The target is a NADAR family protein.

Target sequence: MIREFQDEYRWLSNFAPCCIILDNVKYQSVEHAYMSAKSDDKEWKHFCQTEPKASSVKKASADIVLIDDWTSKRVEIMRQCLYQKYAQEPYKSLLIATKHEYLQEGNNWEDKFWGVCLETNEGENILGKLIMEIRERLF

Starting minibinder: DEEDQEEESEAYETLSHILRILMVIFQNLKDALKDKDDEELRKLMKTLFKIYLKLAKEQDKYEYDDEDFQ

In silico complex, binder last:
């Protein structure tokens, strides 16, 4: 079991650099692309395209006005981004090498939807589940 | 302070560029191994995986500052 995406498993993080294309626009990571999709505001999307740090984009996303139905769309948007990431090297080869290990996105900020809070061991681990779903298609 | 933040931002961007170059190299090596099995290329690819992981870990040191809440 991989408990968190840190150290030797940091490449599993959505912050890992890769090329993601949404609506013919290139983004620098899964996080950049996912956060860009939260709003139709062109200035927001431009910020997500140009800001180097995924953490800065994530922090700024707290202040944006979300698109309608974000909660119902976010999982499919994330899946589309993850498919693109894990089609790219080194992530494809690294993911295949994890075999059938359970992948948990453990975090310290209490995200219980995408990951698991490490203090309470509570969370749906939807990010880990999507990554494992994609891994099964690579065999 | 502001000078330290600018230097750390430049380090982050430099590491990002290096990691992306390594991604291109990985793809080229993977394609070459697809056509012809080559032990030296496999060894090189394993070494580059290790370098990639170390550089990604180094970049993470510049990811956050005291203001970051996630």
């Amino acid at each position: 079991m991989i408990r968190e995406f840190q150290d030797e498993y940091r490449w599993l993080s959505n912050f890992a650099p890769c090329c993601i294309i949404l609506d013919n626009v290139k983004y620098q990571s899964v996080e950049h692309a996912y956060m860009s999709a939260k709003s139709d505001d062109k200035e927001w999307k431009h910020f997500c395209q140009t800001e180097p740090k995924a953490s800065s984009v994530k922090k700024a996303s707290a202040d944006i006005v979300l698109i309608d139905d974000w909660t119902s769309k976010r999982v499919e948007i994330m899946r589309q981004c993850l498919y693109q990431k894990y089609a790219q090297e080194p992530y494809k080869s690294l993911l295949i090498a994890t075999k059938h290990e359970y992948l948990q996105e453990g975090n310290n900020w209490e995200d219980k939807f995408w990951g698991v809070c490490l203090e309470t061991n509570e969370g749906e681990n939807i990010l880990g589940k999507l990554i494992m779903e994609i891994r099964e298609r690579l065999f | 302070d502001e000078e330290d933040q600018e230097e750390e931002s430049e380090a982050y961007e430099t590491l990002s560029h290096i990691l992306r170059i390594l991604m291109v190299i990985f793809q080229n090596l993977k394609d070459a191994l697809k056509d012809k099995d080559d032990e030296e290329l496999r060894k090189l690819m394993k070494t580059l995986f290790k370098i990639y992981l170390k550089l990604a870990k180094e970049q993470d040191k510049y990811e956050y500052d005291d203001e970051d809440f996630q």

All structures and binding effects described here are computed predictions, not measurements.

## Variant 1

Note on Y12Q: predicted binding falls sharply relative to the starting design, which remains the template. Tyr12, in the binder's first helix, rests against target Pro52 and Lys53. With glutamine, the binder cannot be placed reliably, suggesting that a flexible amide is a poor substitute for a flat ring here.

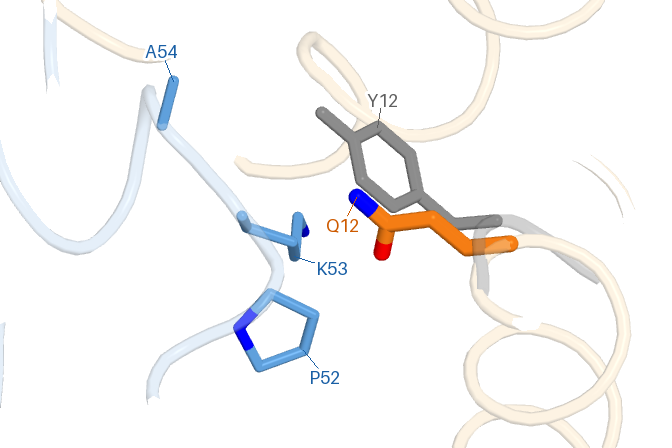
Y12Q near target Pro52, Lys53 and Ala54, with the old side chain gray, the new one orange and target residues blue. Throughout, dashed lines are the polar contacts of just the one model drawn; only those that persist from model to model count as bonds in the text.

## Variant 2

Consider R20Q, F26L and Y64L, which together worsen predicted binding. In the first helix, Arg20 contacts target Pro17 and hydrogen-bonds to the Cys18 and Gln28 backbone, whereas Gln20 finds no lasting partner. Leu26 keeps target Pro90 but loses Glu89. In the binder's tail, Leu64 leaves target Phe15 and Ser55 and only grazes Gln6 and Arg10. Any of these losses could contribute, and the edits are dropped.

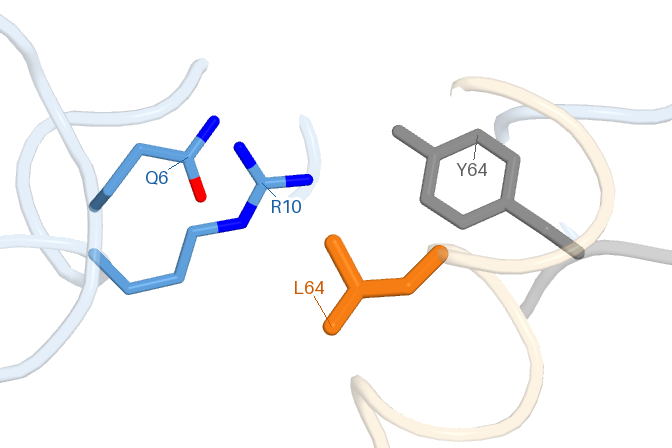
Y64L near target Gln6 and Arg10, with the old binder overlaid on the new pose.

## Variant 3

The K30Y variant, set against the template, is predicted to bind about equally well and is not kept. Like the lysine, Tyr30 in the first helix touches target Glu89, but it lacks the hydrogen bond to Ser93. That bond appears dispensable.

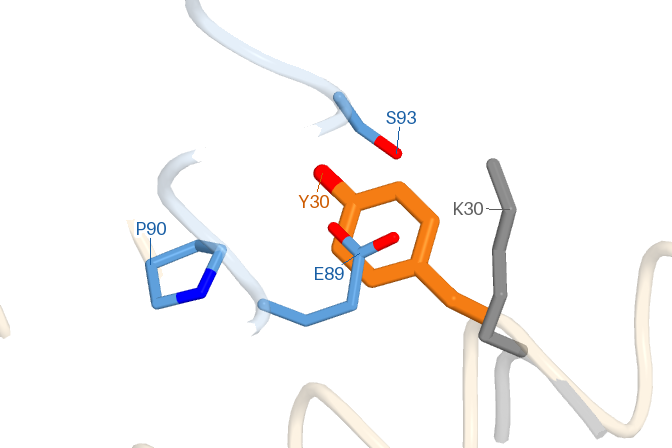
K30Y beside target Glu89, Pro90 and Ser93.

## Variant 4

The R20F substitution is neutral with respect to predicted affinity, so the template stands. Phe20 gives up arginine's backbone hydrogen bonds but lies against target Pro17, Cys18 and Gln28. Covering this surface with a ring may compensate for the lost polar contacts.

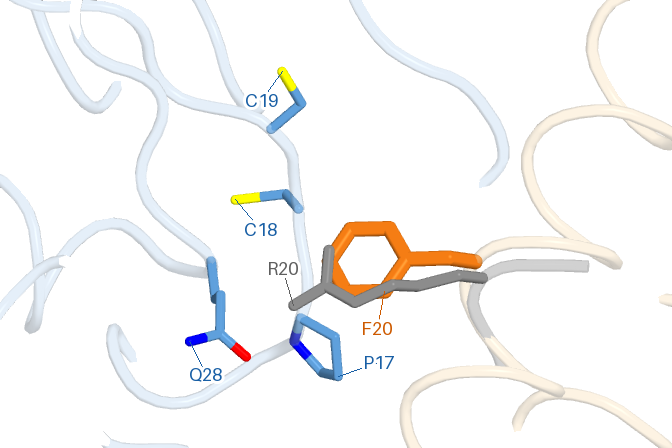
R20F beside target Pro17, Cys18, Cys19 and Gln28.

## Variant 5

Note on Y12H: predicted binding stays put, as does the template. His12 keeps the contact with target Lys53 but not with Pro52. Histidine is tolerated where glutamine is not, which suggests that an aromatic ring matters, even a small, polar one.

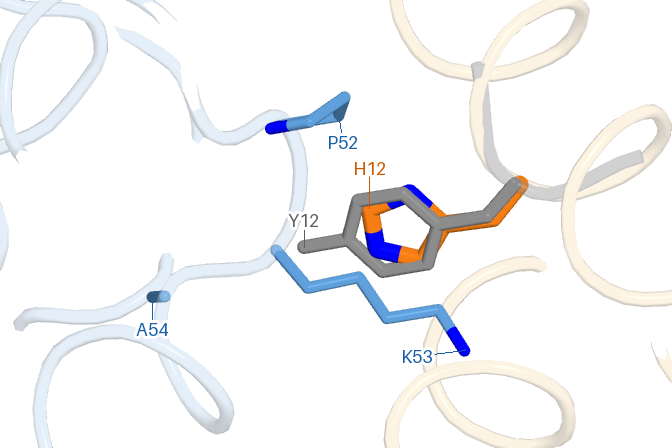
Y12H near target Pro52, Lys53 and Ala54.

## Variant 6

Consider D68F, which leaves predicted binding alone and is not adopted. Asp68, in the binder's tail, only brushes target Lys59, and Phe68 makes no persistent contact. Little is lost, and the added hydrophobic surface goes unused.

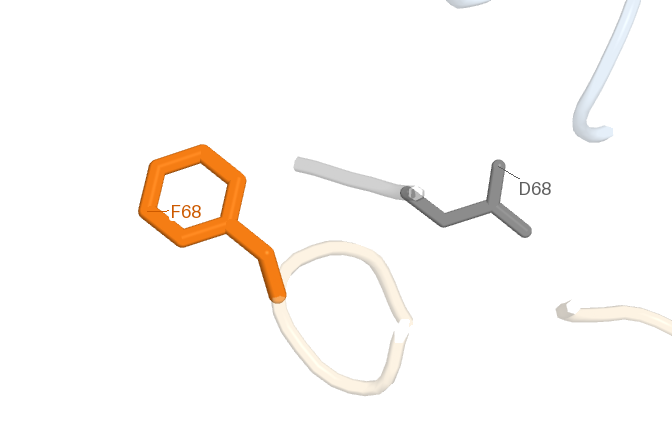
D68F with the old binder overlaid on the new pose and no target residue close enough to draw.

## Variant 7

The E63D variant is a weaker predicted binder than the template and is set aside. Glu63, at the end of the binder's second helix, lies against target Phe15 and Ser55 and hydrogen-bonds to Ala54 and Ser55. Asp63 keeps much of this bonding, but its own backbone no longer bonds to Ser55, and neighboring Tyr64 loses target Phe15 and Ser55. The shorter side chain probably forces a local rearrangement that new contacts from binder Tyr12 and Asp65 do not repay.

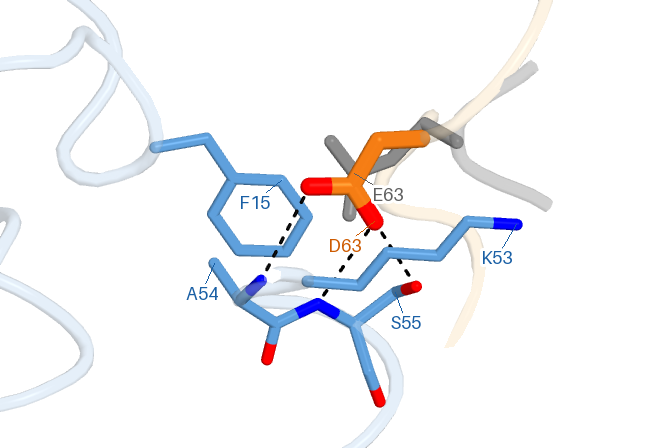
E63D beside target Phe15, Lys53, Ala54 and Ser55.

## Variant 8

The Y52F substitution enhances predicted affinity, and this variant becomes the template. Tyr52, in the second helix, sits against target Pro90 and Tyr91 and hydrogen-bonds to the latter. Phe52 keeps the ring contacts without the bond. One possible explanation is that burying the hydroxyl costs more than its hydrogen bond returns.

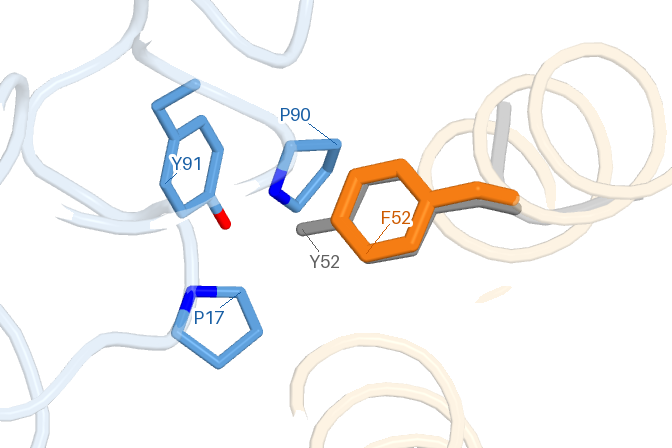
Y52F beside target Pro17, Pro90 and Tyr91.

## Variant 9

Note on Y12F: predicted binding holds level, and the template is unchanged. Phe12 meets target Pro52 and Lys53 just as tyrosine does. The hydroxyl seems unnecessary, consistent with the ring being the useful feature.

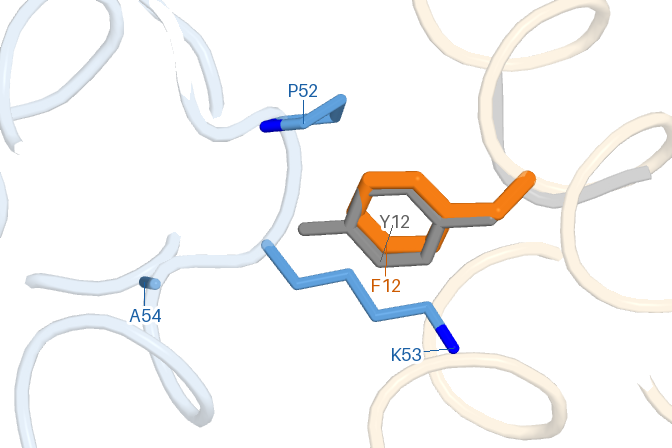
Y12F near target Pro52, Lys53 and Ala54.

## Variant 10

Consider Q27E, K30M and F52G, which together greatly worsen predicted binding and are discarded. No dependable binding arrangement emerges. Q27E puts a negative charge in the first helix near target Glu89, while K30M removes the template's salt bridge to that residue. F52G strips away the ring covering target Pro90 and Tyr91. Each is plausibly harmful, but their effects cannot be separated.

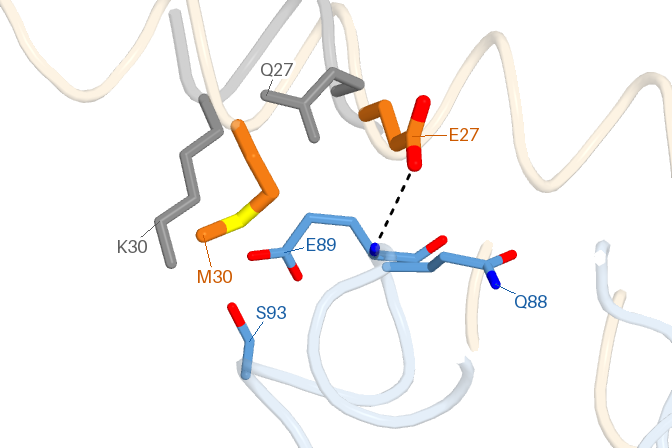
K30M and Q27E near target Gln88, Glu89 and Ser93.

## Variant 11

The variant with L19I, R20N and F26W, all in the first helix, is a much weaker predicted binder and is not retained. Ile19 still touches target Pro17, and Trp26 still covers Glu89 and Pro90, but Asn20 loses arginine's hold around Cys18 and Gln28. Binder Met23 and Phe49 also lose target Gln88 and Ser93, respectively. The short asparagine is a suspect, although the bulkier tryptophan may also unsettle its neighbors.

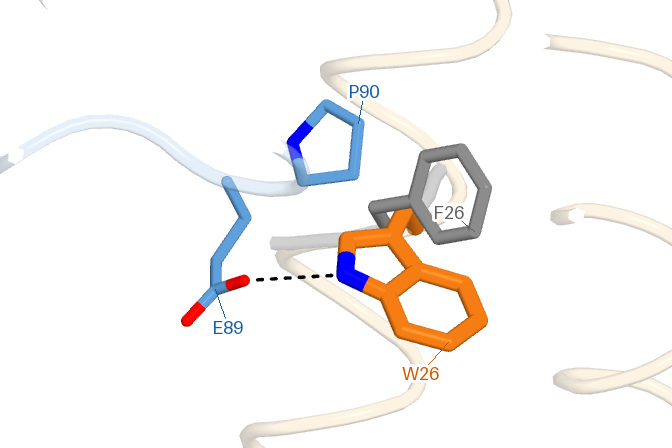
F26W beside target Glu89 and Pro90.

## Variant 12

The combined R20G, Y62F and E67I substitutions reduce predicted affinity, leaving the template in place. Gly20 has no side chain to reach the target's Pro17 patch. Phe62, late in the second helix, lacks the backbone hydrogen bond that Tyr62 makes to target Lys53. In the tail, Ile67 merely grazes target Trp109, where glutamate had no stable partner. The binder also settles differently, so no single edit can be blamed.

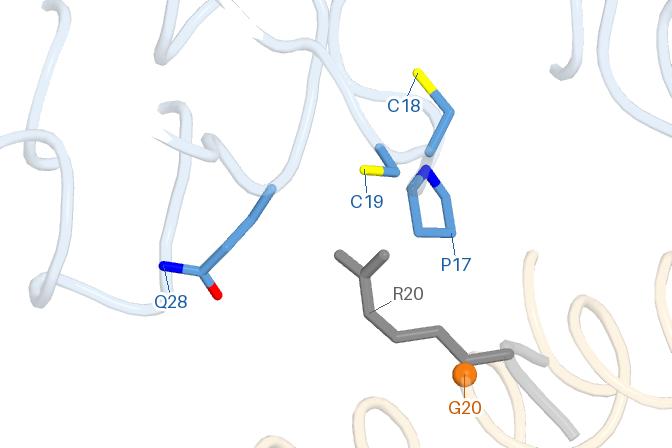
R20G near target Pro17, Cys18, Cys19 and Gln28.

## Variant 13

Note on E13G: predicted binding drops steeply, and the edit is rejected. Glu13, in the first helix, leans on target Pro52, a contact that glycine cannot make. The binder moves, and its Glu63 and Tyr64 lose contacts with target Ser55. Glycine's tendency to loosen helices may explain why the effect spreads so far.

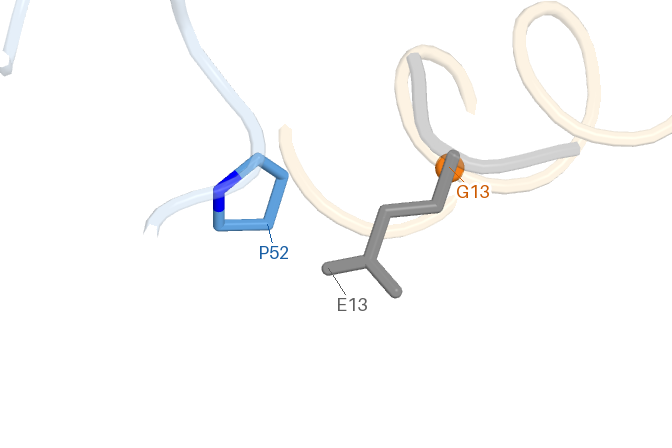
E13G beside target Pro52.

## Variant 14

Consider E63Q, which leaves predicted binding essentially unchanged and is not carried forward. Gln63 loses the hydrogen bond to target Ala54 but preserves the contacts with Phe15 and Ser55, including the bond from its own backbone. Taken with E63D, this suggests that side-chain length matters more here than charge.

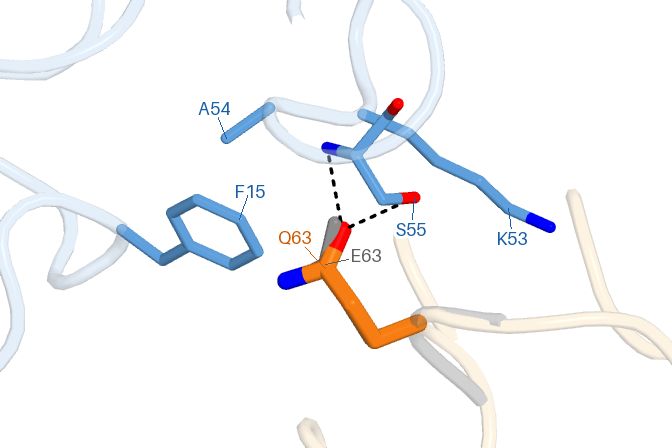
E63Q beside target Phe15, Lys53, Ala54 and Ser55.

## Variant 15

The D68W variant is predicted to be equivalent to the template, which stays. Trp68 reaches target Ser55, Lys58 and Lys59, well beyond aspartate's glancing contact. The contacts alone do not explain the lack of gain, although a mobile tail may pay a price for being held still.

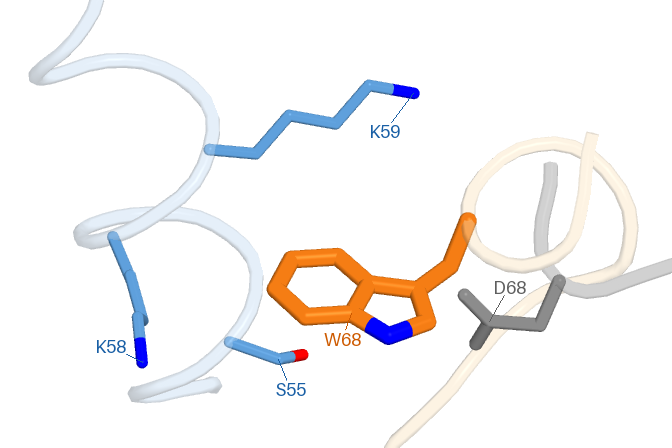
D68W beside target Ser55, Lys58 and Lys59.

## Variant 16

The combined M23V, F26R and D60E substitutions strongly reduce predicted affinity and are dropped. The modelled complex is too uncertain to assign new contacts. In the template's first helix, Met23 spans target Cys18, Gln88, Pro90 and Tyr91, and Phe26 covers Glu89 and Pro90. In the second, Asp60 forms a salt bridge with target Arg10. Valine's short reach, arginine's charge over a proline, or glutamate's extra length could each contribute.

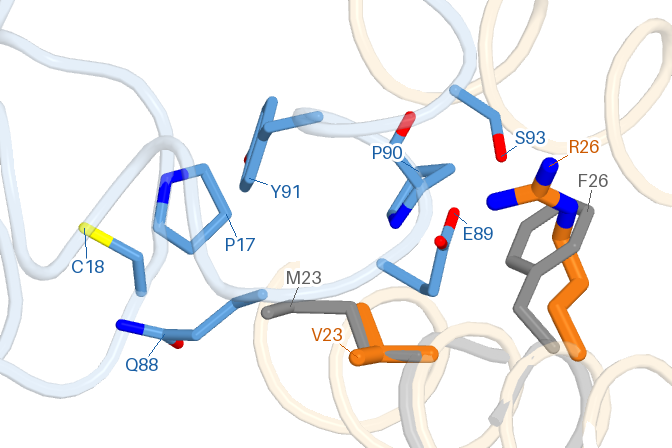
M23V and F26R near target Pro17, Cys18, Gln88, Glu89, Pro90, Tyr91 and Ser93, with the variant overlaid on the earlier design's pose.

## Variant 17

Note on R20F, A56Q and Q59H: predicted binding goes up, and all three enter the template. Phe20 again trades arginine's hydrogen bonds for ring contact with target Pro17, Cys18 and Gln28. In the second helix, Ala56 only skims target Arg10, whereas Gln56 lies against Trp11 and hydrogen-bonds to its backbone and to Tyr91. His59 rests on target Pro17, which glutamine scarcely reaches. Because R20F alone is neutral on an earlier template, the second-helix edits are likely contributors, but neither is tested separately.

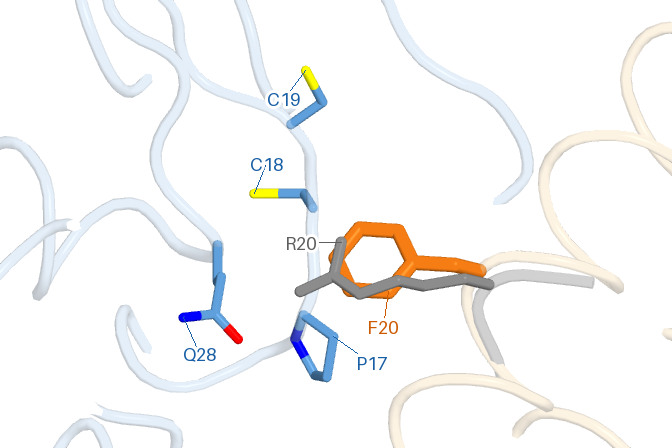
R20F beside target Pro17, Cys18, Cys19 and Gln28.

## Variant 18

Consider L53I, which improves predicted binding and is kept. In the second helix, Leu53 touches target Trp11 and Leu94, while Ile53 touches Glu8 and Leu94. Binder Phe52 now also reaches Leu94, although Gln56 loses its bond to the target's Trp11 backbone. Isoleucine's different branching may allow a snugger hydrophobic fit around Leu94.

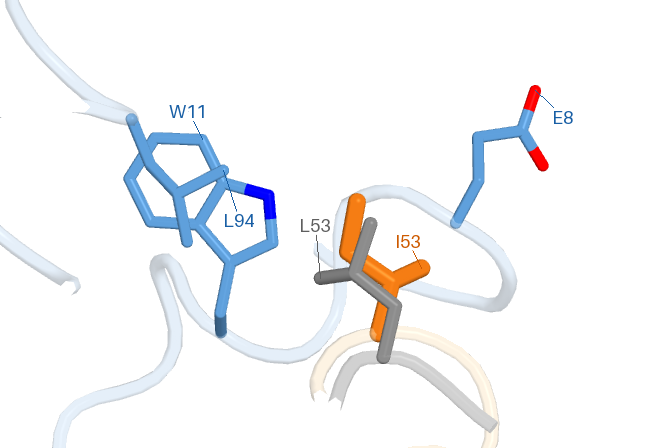
L53I beside target Glu8, Trp11 and Leu94.

## What the predictions favor

The best design carries R20F, Y52F, L53I, A56Q and Q59H. It has a confidently modelled interface and is predicted to bind far better than the starting design.

Final sequence: DEEDQEEESEAYETLSHILFILMVIFQNLKDALKDKDDEELRKLMKTLFKIFIKLQKEHDKYEYDDEDFQ

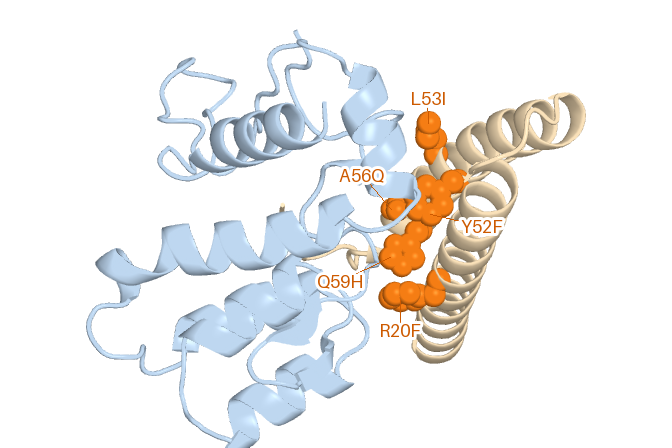
The final complex, with the target pale blue, the binder pale orange and side chains that differ from the start as orange spheres.

The predictions favor hydrophobic cover over target Pro90, Tyr91 and Leu94, supplied by binder Met23, Phe26, Phe49, Phe52 and Ile53. Single edits support phenylalanine over tyrosine at 52 and isoleucine over leucine at 53. Binder Leu19, Phe20 and His59 gather around target Pro17, and position 20 accepts either arginine or phenylalanine. Near target Pro52 and Lys53, binder position 12 appears to need an aromatic ring, with tyrosine, phenylalanine and histidine all serving.

Among polar contacts, the clearest preference is for glutamate or glutamine at binder position 63, long enough to preserve the network around target Ser55. The best design also pairs Gln56 with target Tyr91, Asp60 with Arg10 and Lys30 with Glu89, although tyrosine is tolerated at 30.

The predictions argue against glutamine at binder position 12, glycine at 13 and aspartate at 63, and show no benefit from an aromatic residue at 68. Combined edits also suggest, less certainly, avoiding side chains at 20 that lose touch with the target, and changes that strip hydrophobic cover from target Pro90 and Tyr91.